The target was the flagella basal body P-ring formation protein FlgA from Crenobacter.

Target sequence: MAGMKISRYLALAFLSAGAAHAAAAGGWASLEAPVRAFLDAELKPRGVTYKLVRPSGKLDLPACTAPAAGWPAGSAQSGNTYVEVRCPAAGWQVRFPVGIDESRMGLVTTRRVAAGETLSASDVRLASLPNPALGRQVLNVAEAAVGQVARSGLPEGAWVRRYMLAAPRAVHANQPVMVHALSDGLSVAAQGKALANAAVGDEVSVRMPSGRQVRGEVQKDGSVRLAF

Starting minibinder sequence: MKKLKRVKVGGVEREVQGVLSLEDPDGTITNYFRLKSDKPDKYTLLAVPESEITDAIVLSSNEEELSKEELEKKVKELLEKPKQ

A model of the two together, with the target as the first chain:
């Protein structure tokens, strides 16, 4: 029986009843796009994945030109849950089953990192956390780790946690530093001596040749910028 | 060192464009506020001892109006030379 190639044409003949298209237009499949759009907006910035769990049952909804998806009241927004799809104009709302996978990506070291060593972009990579609870305090954005200093030795493949890192020290106590006032067309520089250890972005006191102290912000190049 | 954005001088609120706070060896702090100047190519510098600032209010005015070069020279001298 080679009639399978004609089945699309015969299916059109069987659909001459017209009413069958309401089921295709208002079925579960028609809700997937608004549900995906909502979940993409809600979950992708957080690195959370999801799966739609299309029900096997029949659904016949009136057509909706602007379905709105959102969380049902009291939703845990995690695990096996629902997205509520509403169409006020057509007078319905339904819940679409979804699975929210809270598995997280976390940074791991790509090599052994010594205590006091500054992390570079090549020293970390994203990897899937085996358990979301184990990912507490694990950094998941390279910018949060790159440029930071390891407080202690980190083995290759270690999860990079916030407490393992310190801001880089750019100046040390008694170090000569250049102090700058570079604002509104002004350009003044003088050398002084830093009075404490300080990291980039910290305020530090500097002893100037005048015997006076001034405070300014430590810059990436080890200079100190005055807010003048 | 307080991060003031505005100060009140003689009852008039002025915008602070920058602050240089200098602590002398005896612990006395003088704040050099750079205020908005109404004159083109001029800078307004207001020197105020820390003890004379209460809730961003300055009761007296030690205001100078300086060219760029005069201000840069003054600041460099404040950083490099002992109190006169």
């Amino acid at each position: 029986m080679a009639g399978m190639k004609i089945s699309r044409y015969l299916a059109l003949a069987f659909l001459s009843a017209g009413a069958a298209h309401a089921a295709a237009a208002g079925g579960w499949a028609s809700l997937e796009a608004p549900v995906r759009a909502f979940l993409d907006a809600e979950l992708k910035p957080r690195g959370v994945t999801y799966k739609l769990v299309r029900p096997s049952g029949k659904l016949d909804l009136p057509a909706c030109t602007a379905p709105a998806a959102g969380w049902p009241a009291g939703s845990a927004q995690s695990g096996n849950t629902y997205v509520e799809v509403r169409c006020p104009a057509a007078g319905w709302q339904v819940r679409f089953p979804v699975g929210i996978d809270e598995s997280r990506m976390g940074l791991v070291t790509t090599r052994r990192v010594a205590a006091g060593e500054t992390l570079s972009a090549s020293d970390v990579r994203l990897a899937s956390l085996p358990n979301p609870a184990l990912g507490r305090q694990v950094l998941n954005v390279a910018e949060a780790a790159v440029g930071q200093v390891a407080r202690s030795g980190l083995p290759e493949g270690a999860w990079v946690r916030r407490y393992m890192l310190a801001a880089p020290r750019a100046v040390h106590a008694n170090q000569p530093v250049m102090v700058h006032a570079l604002s509104d067309g002004l350009s003044v520089a003088a050398q002084g001596k830093a009075l404490a250890n300080a990291a980039v972005g910290d305020e530090v006191s500097v002893r100037m040749p005048s015997g006076r102290q001034v405070r300014g912000e430590v810059q990436k190049d080890g200079s100190v910028r005055l807010a003048f | 060192m307080k991060k003031l954005k505005r100060v009140k001088v003689g009852g008039v609120e002025r915008e602070v464009q920058g602050v240089l706070s200098l602590e002398d060896p005896d612990g006395t702090i003088t704040n050099y506020f750079r205020l908005k100047s109404d004159k083109p190519d001029k800078y307004t510098l207001l020197a105020v001892p820390e003890s004379e600032i209460t809730d961003a209010i300055v009761l007296s005015s030690n205001e100078e109006e300086l060219s760029k070069e005069e201000l840069e020279k003054k600041v460099k001298e404040l950083l490099e030379k002992p109190k006169q």

All structures were computer models, and every effect on binding was predicted from their interfaces, not measured.

## Leu45 to Met

In simulations of the complex, the Leu45 to Met variant was predicted to bind about as favorably as the starting design, which remained the template. In the binder's fifth strand, leucine had rested against the target's Phe228, whereas methionine only grazed it. Close packing from this position appeared dispensable, at least with another hydrophobic side chain in place.

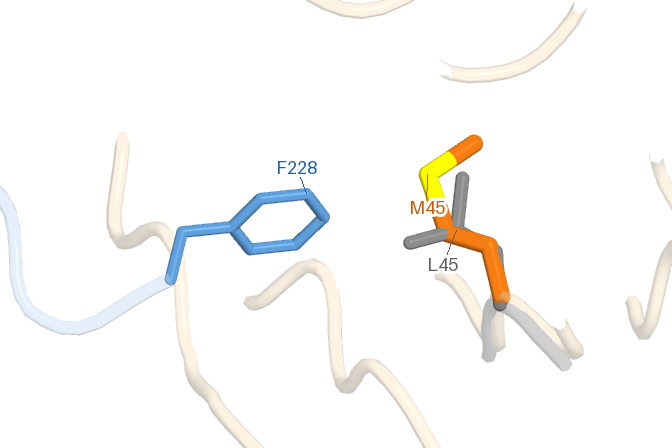
Leu45 to Met beside the target's Phe228, with the old side chain in gray, the new one in orange and target residues in blue. Throughout, dashed lines are the polar contacts of just the one model drawn; the description keeps to bonds found in a majority of the models.

## Glu23 to Arg

Upon mutation of Glu23 to Arg, the complex was predicted to form more readily. This residue, in the binder's third strand, already made a backbone-to-backbone hydrogen bond with the target's Gln213. Arginine kept that bond and also laid its long side chain against Gln213, and the added packing plausibly explained the gain. This variant became the template.

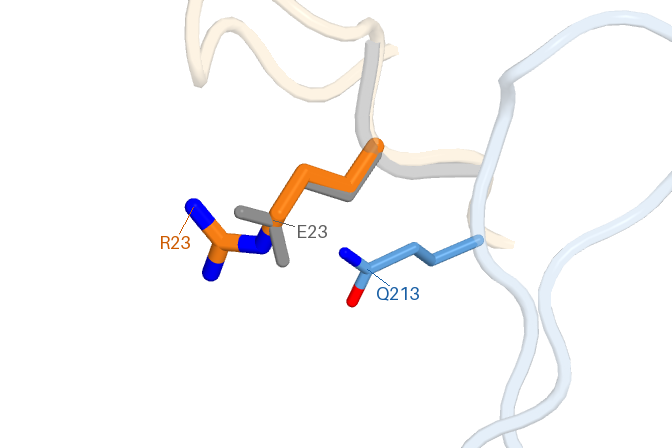
Glu23 to Arg with the target's Gln213.

## Leu22 to Gln and Glu80 to Tyr

Together, Leu22 to Gln and Glu80 to Tyr left the binder's predicted hold on the target far looser than the template's. Gln22, in the third strand, retained leucine's packing against the target's Arg212 and Val214 and added a hydrogen bond to Arg212. Tyr80, in the helix, still met the target's Ala190 and gained packing with Pro209 and a backbone hydrogen bond with Ser210.

Elsewhere, the binder's Tyr43 and Lys76 lost their hydrogen bonds to the target backbone at Asp184 and Ala189. The new contacts evidently did not compensate, but neither mutation could be blamed individually. Both were discarded.

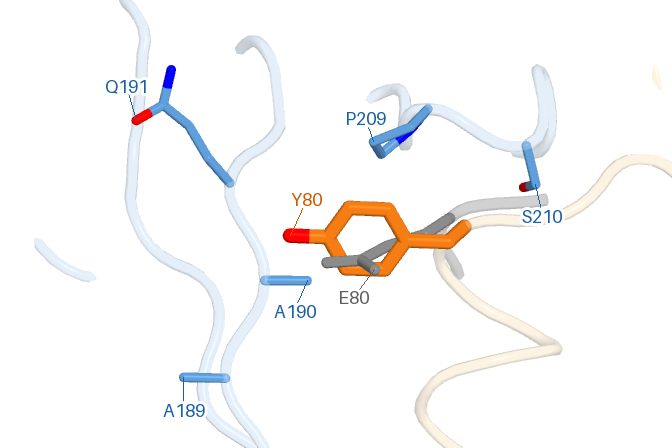
Glu80 to Tyr among the target's Ala189, Ala190, Gln191, Pro209 and Ser210.

## Leu22 to Phe

With Leu22 changed to Phe, predicted affinity decreased, and the template kept leucine. The ring met the same target residues, Arg212 and Val214, but contacts shifted farther away: the binder's Leu20 and Lys76 picked up the target's Leu226 and Val188, while its Glu72 lost packing against Ser187. The larger side chain may have altered how the binder sat, although the contacts gave no clear cause.

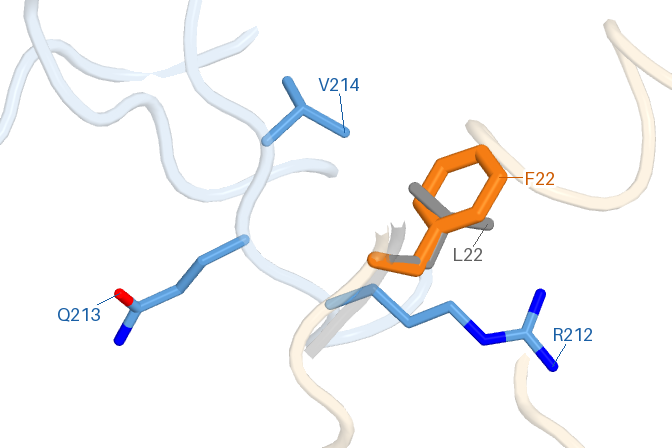
Leu22 to Phe beside the target's Arg212, Gln213 and Val214.

## Lys76 to Phe

The Lys76 to Phe variant showed essentially unchanged binding in the model and was not adopted. From the binder's helix, lysine had donated a hydrogen bond to the backbone of the target's Ala189. Phenylalanine could not do so and only brushed Val188 and Ala189, while the binder's Glu80 gained contact with the target's Pro209. The lysine's bond therefore seemed to be expendable.

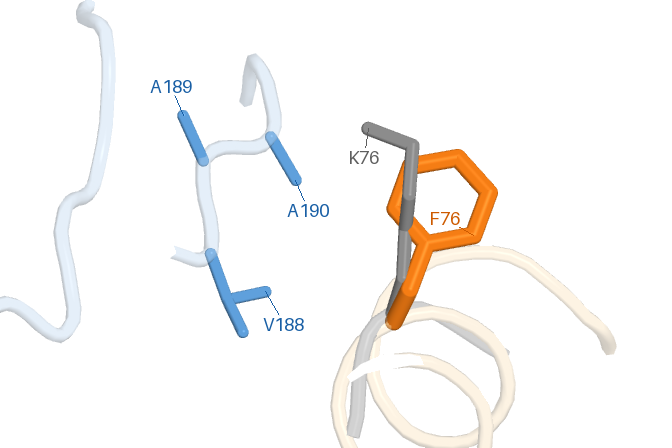
Lys76 to Phe near the target's Val188, Ala189 and Ala190.

## Gly18 to Ile and Arg34 to Trp

Predicted binding deteriorated sharply after Gly18 to Ile and Arg34 to Trp, and neither was kept. Position 18, in the third strand, stayed at the margin of the target's Ala227 and Phe228. Arg34, in the fourth strand, had formed a salt bridge with the target's Asp184, hydrogen-bonded to Ser183 and the Phe228 backbone, and lain against Asp184, Leu186 and Phe228. Tryptophan retained only the Leu186 contact.

The binder's Val19 and Tyr43 also lost their hydrogen bonds to the target's Ala227 and Asp184. Losing the arginine's network was a likely cause, though this pair did not isolate it.

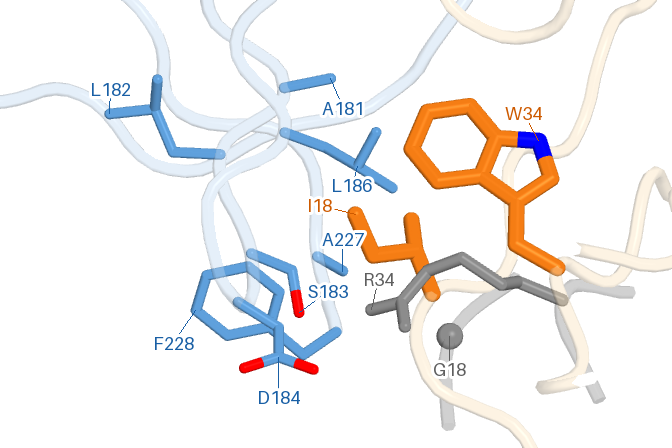
Arg34 to Trp and Gly18 to Ile, with target residues including Ser183, Asp184, Leu186, Ala227 and Phe228.

## Arg34 to His

In simulations, the Arg34 to His variant was predicted to bind far less favorably than the template and was set aside. Histidine, shorter and mostly uncharged, kept only the packing against the target's Phe228. The hydrogen bonds from the binder's Val19 and Tyr43 disappeared again. Removing arginine was thus enough to cause a large predicted loss, probably because its reach and charge helped seat the surrounding strands.

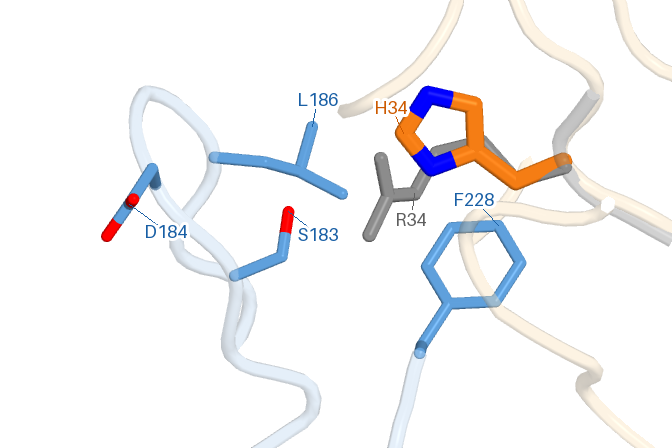
Arg34 to His with the target's Ser183, Asp184, Leu186 and Phe228.

## Leu71 to Arg and Leu78 to Asn

Upon mutation of Leu71 to Arg and Leu78 to Asn, the modelled complex formed far less readily, so both helix leucines stayed. Leu71 had nestled against the target's Leu186 and Phe228, and the backbone of Leu78 had hydrogen-bonded to its Ser210 and Arg212. The variant could not be placed reliably on the target, leaving its contacts unknown. A charge on the hydrophobic patch or a disturbed helix could each have contributed.

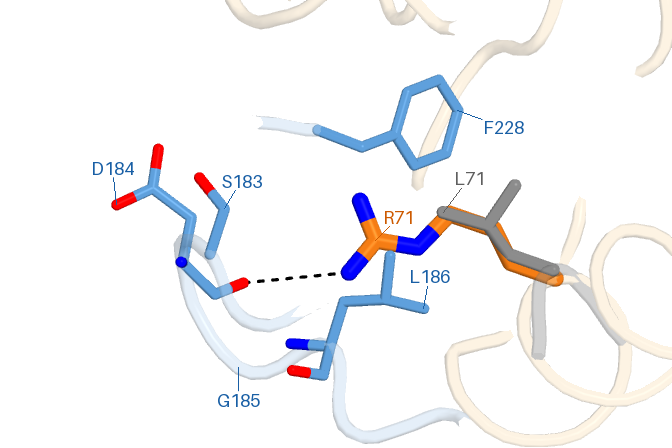
Leu71 to Arg near the target's Ser183, Asp184, Gly185, Leu186 and Phe228.

## Lys68 to Arg and Leu79 to Met

Lys68 to Arg with Leu79 to Met left the computed hold on the target about as it was, and the template stood. In the helix, Arg68 gave up lysine's hydrogen bond to the backbone of the target's Gly185 and only skimmed Gly185 and Leu186. Met79 reproduced leucine's packing against the target's Ala190 and Met208 and its backbone bonding to Ser210. Conserving charge at one position and hydrophobicity at the other may have made the pair tolerable.

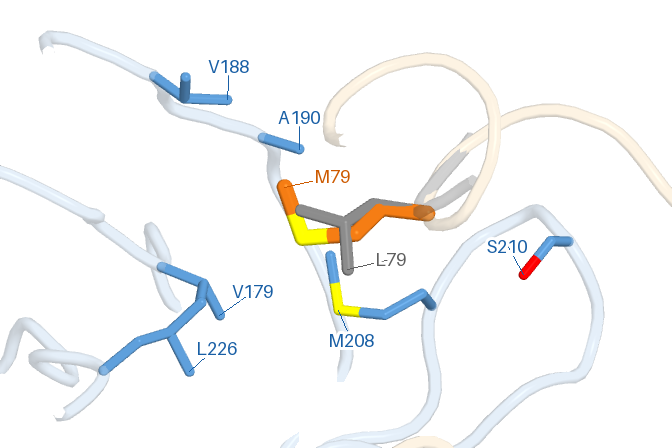
Leu79 to Met among target residues including Val188, Ala190, Met208 and Ser210.

## Val75 to Ile

With Val75 changed to Ile, predicted affinity stayed roughly level, and valine was retained. Both side chains reached from the helix to the target's Val188 and Phe228. This hydrophobic surface apparently had room for an extra methylene group but offered no reward for it.

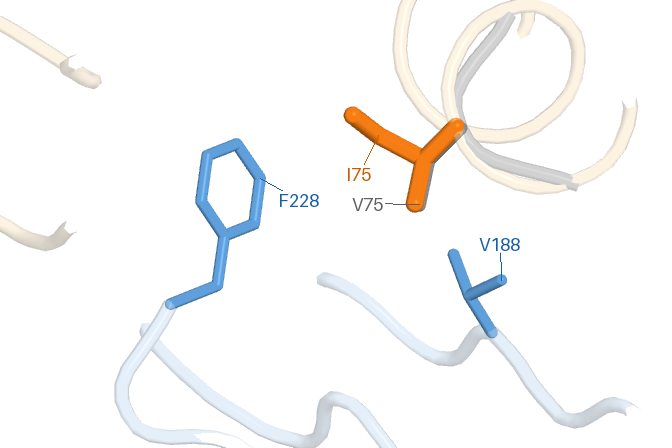
Val75 to Ile against the target's Val188 and Phe228.

## Asp24 to Trp

The Asp24 to Trp variant showed poorer predicted binding and was dropped. Aspartate, in the third strand, had formed a salt bridge with the target's Arg212. Tryptophan merely leaned on that arginine, and the binder's Leu22 lost contact with the target's Val214. Aromatic rings can pair well with arginine, but here a complementary charge seemed more useful.

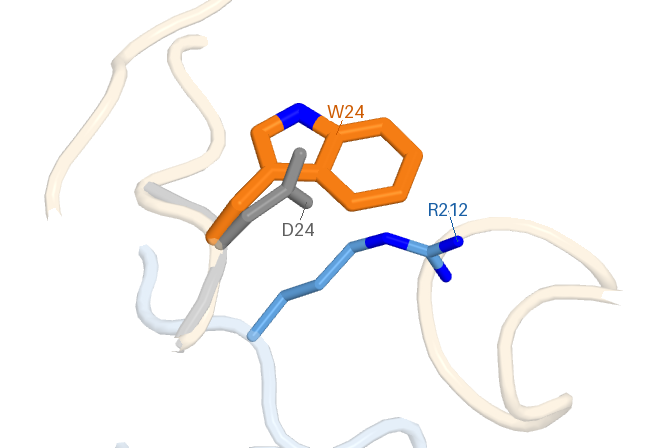
Asp24 to Trp beside the target's Arg212.

## Met1 to Ala

Modelled binding remained comparable after Met1 to Ala, which was not carried forward. Methionine at the binder's N-terminus had made no persistent contact with the target, and alanine only approached its Arg215. There was probably little to gain or lose at so peripheral a position.

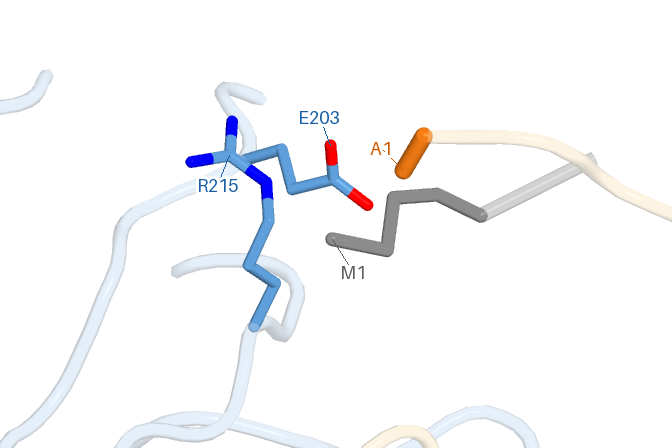
Met1 to Ala near the target's Glu203 and Arg215.

## Lys68 to His and Pro82 to Asp

In simulations, the variant combining Lys68 to His and Pro82 to Asp was predicted to bind less favorably than the template and was passed over. His68 preserved the hydrogen bond to the target's Gly185 backbone and added packing against Gly185 and Leu186. In the binder's tail, position 82 shifted its glancing contacts from the target's Ser210 and Arg212 to Pro209 and Ser210.

The binder's Lys81 lost its backbone hydrogen bond to the target's Arg212, and its Arg34 lost packing against Asp184. Removing a rigid proline may have loosened the tail, but the mutations were not tested separately.

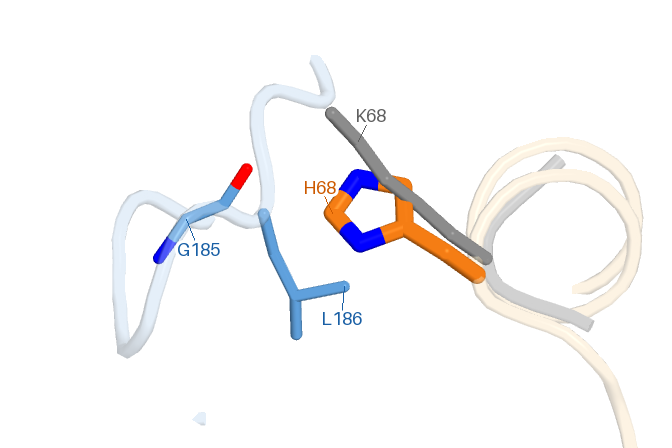
Lys68 to His beside the target's Gly185 and Leu186.

## Arg34 to Gln

Upon mutation of Arg34 to Gln, the complex was predicted to form far less readily, and arginine stayed. Glutamine preserved the hydrogen bond to the target's Ser183 and packing against Phe228, but lost the Asp184 salt bridge, the Leu186 contact and the bond to the Phe228 backbone. The binder's Val19 and Tyr43 again lost their hydrogen bonds. A neutral donor apparently could not replace the longer, charged side chain.

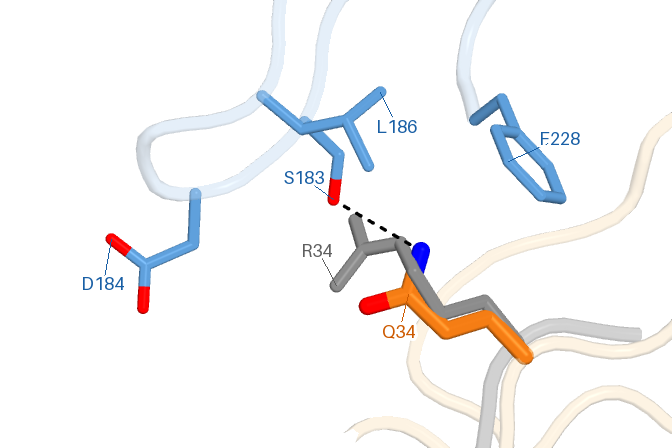
Arg34 to Gln with the target's Ser183, Asp184, Leu186 and Phe228.

## Gln17 to Leu and Pro49 to Lys

Gln17 to Leu together with Pro49 to Lys made the predicted hold on the target tighter than the template's. Position 17, in the third strand, only skirted the target's Asp184 before and after, and position 49, in the fifth, made no lasting target contact in either form. The contacts did not explain the gain, and neither mutation could be credited alone. Both joined Arg23 in the new template.

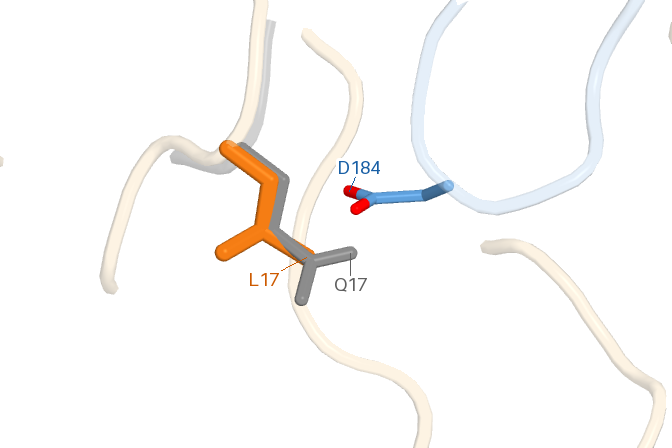
Gln17 to Leu near the target's Asp184.

## Arg34 to Gly

With Arg34 changed to Gly, predicted affinity fell steeply, and the template was retained. Without a side chain, the position had no steady contact with the target. The binder's Tyr43 also let go of the target's Asp184 and Leu186, and its Leu71 of Phe228. New contacts, including a backbone hydrogen bond from the binder's Leu17 to the target's Ser183, did not make up the difference. Arginine again appeared to support its neighbors' interactions as well as its own.

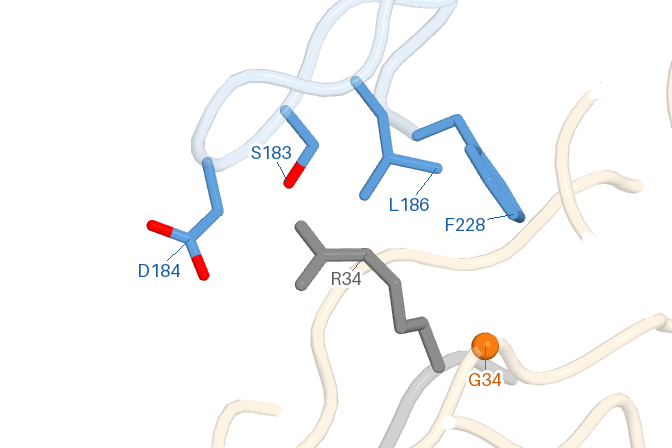
Arg34 to Gly with the target's Ser183, Asp184, Leu186 and Phe228.

## Val75 to Ile and Glu80 to Pro

The variant carrying Val75 to Ile and Glu80 to Pro showed much poorer computed binding and was rejected. Ile75 still met the target's Val188 and Phe228, while Pro80 traded glutamate's contact with Ala190 for one with Ser210. The binder's Leu22 lost packing against the target's Arg212, and its Arg34 lost Ser183 and Leu186.

Because Ile75 alone had been neutral on the previous template, proline was the likelier cause. Its constrained ring and missing amide hydrogen may have distorted the end of the helix.

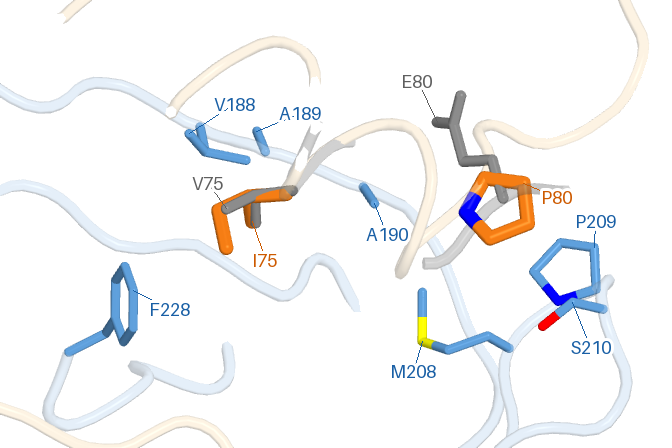
Glu80 to Pro and Val75 to Ile, with target residues including Val188, Ala190, Ser210 and Phe228.

## Tyr43 to Asn and Lys76 to Ile

Predicted binding deteriorated after Tyr43 to Asn and Lys76 to Ile, and neither was adopted. From the fifth strand, tyrosine had hydrogen-bonded to the target's Asp184 backbone and rested on Leu186, whereas the shorter asparagine kept no stable contact. Ile76 lost the bond to the target's Ala189 and only grazed Val188, and the binder's Lys68 lost its bond to Gly185. Since phenylalanine had been tolerated at position 76, suspicion fell more on the loss of tyrosine, though no variant isolated it.

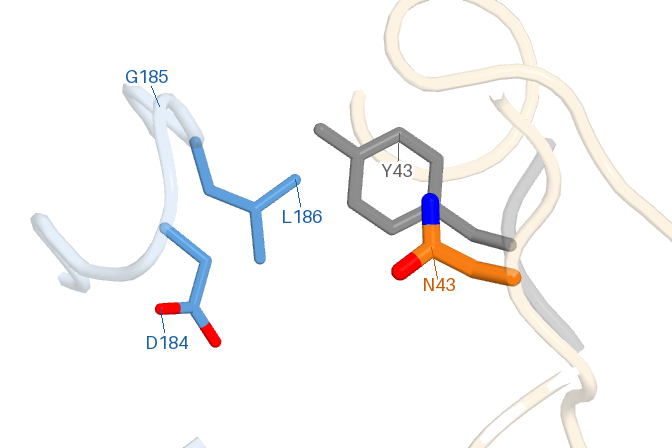
Tyr43 to Asn near the target's Asp184, Gly185 and Leu186.

## The best design and what FlgA favored

The best design carried Gln17 to Leu, Glu23 to Arg and Pro49 to Lys. It was predicted to bind better than the starting design, with a confidently modelled interface.

Final sequence: MKKLKRVKVGGVEREVLGVLSLRDPDGTITNYFRLKSDKPDKYTLLAVKESEITDAIVLSSNEEELSKEELEKKVKELLEKPKQ

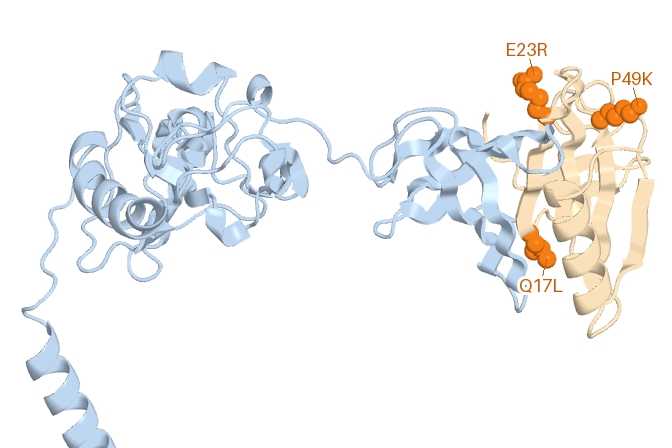
The whole final complex, with the target in pale blue, the binder in pale orange and the side chains that differ from the start as orange spheres.

Most clearly, the predictions favored arginine at binder position 34, bridging the target's Ser183, Asp184 and Phe228. The binder's Tyr43 supplied a ring and a hydroxyl beside it. Along the third strand, they favored Leu22 over a bulkier ring, Arg23 against the target's Gln213 and an acidic residue at 24 facing its Arg212. The binder's Val19 and Arg23 held backbone pairings with the target's Ala227 and Gln213.

The target's hydrophobic surface of Leu186, Val188, Ala190, Met208 and Phe228 was served by nonpolar side chains at binder positions 20, 45, 71, 75 and 79. Conservative swaps at 45, 75 and 79 were tolerated without predicted gain. Leu17 and Lys49 were favored as a pair, for reasons that remained unclear.

The predictions argued against replacing Arg34 or trading the Asp24 salt bridge for bulk. Less certainly, because these mutations came in pairs, they also argued against shortening Tyr43, making Leu71 and Leu78 polar, or putting proline at position 80, next to the binder backbone that held the target's Ser210 and Arg212.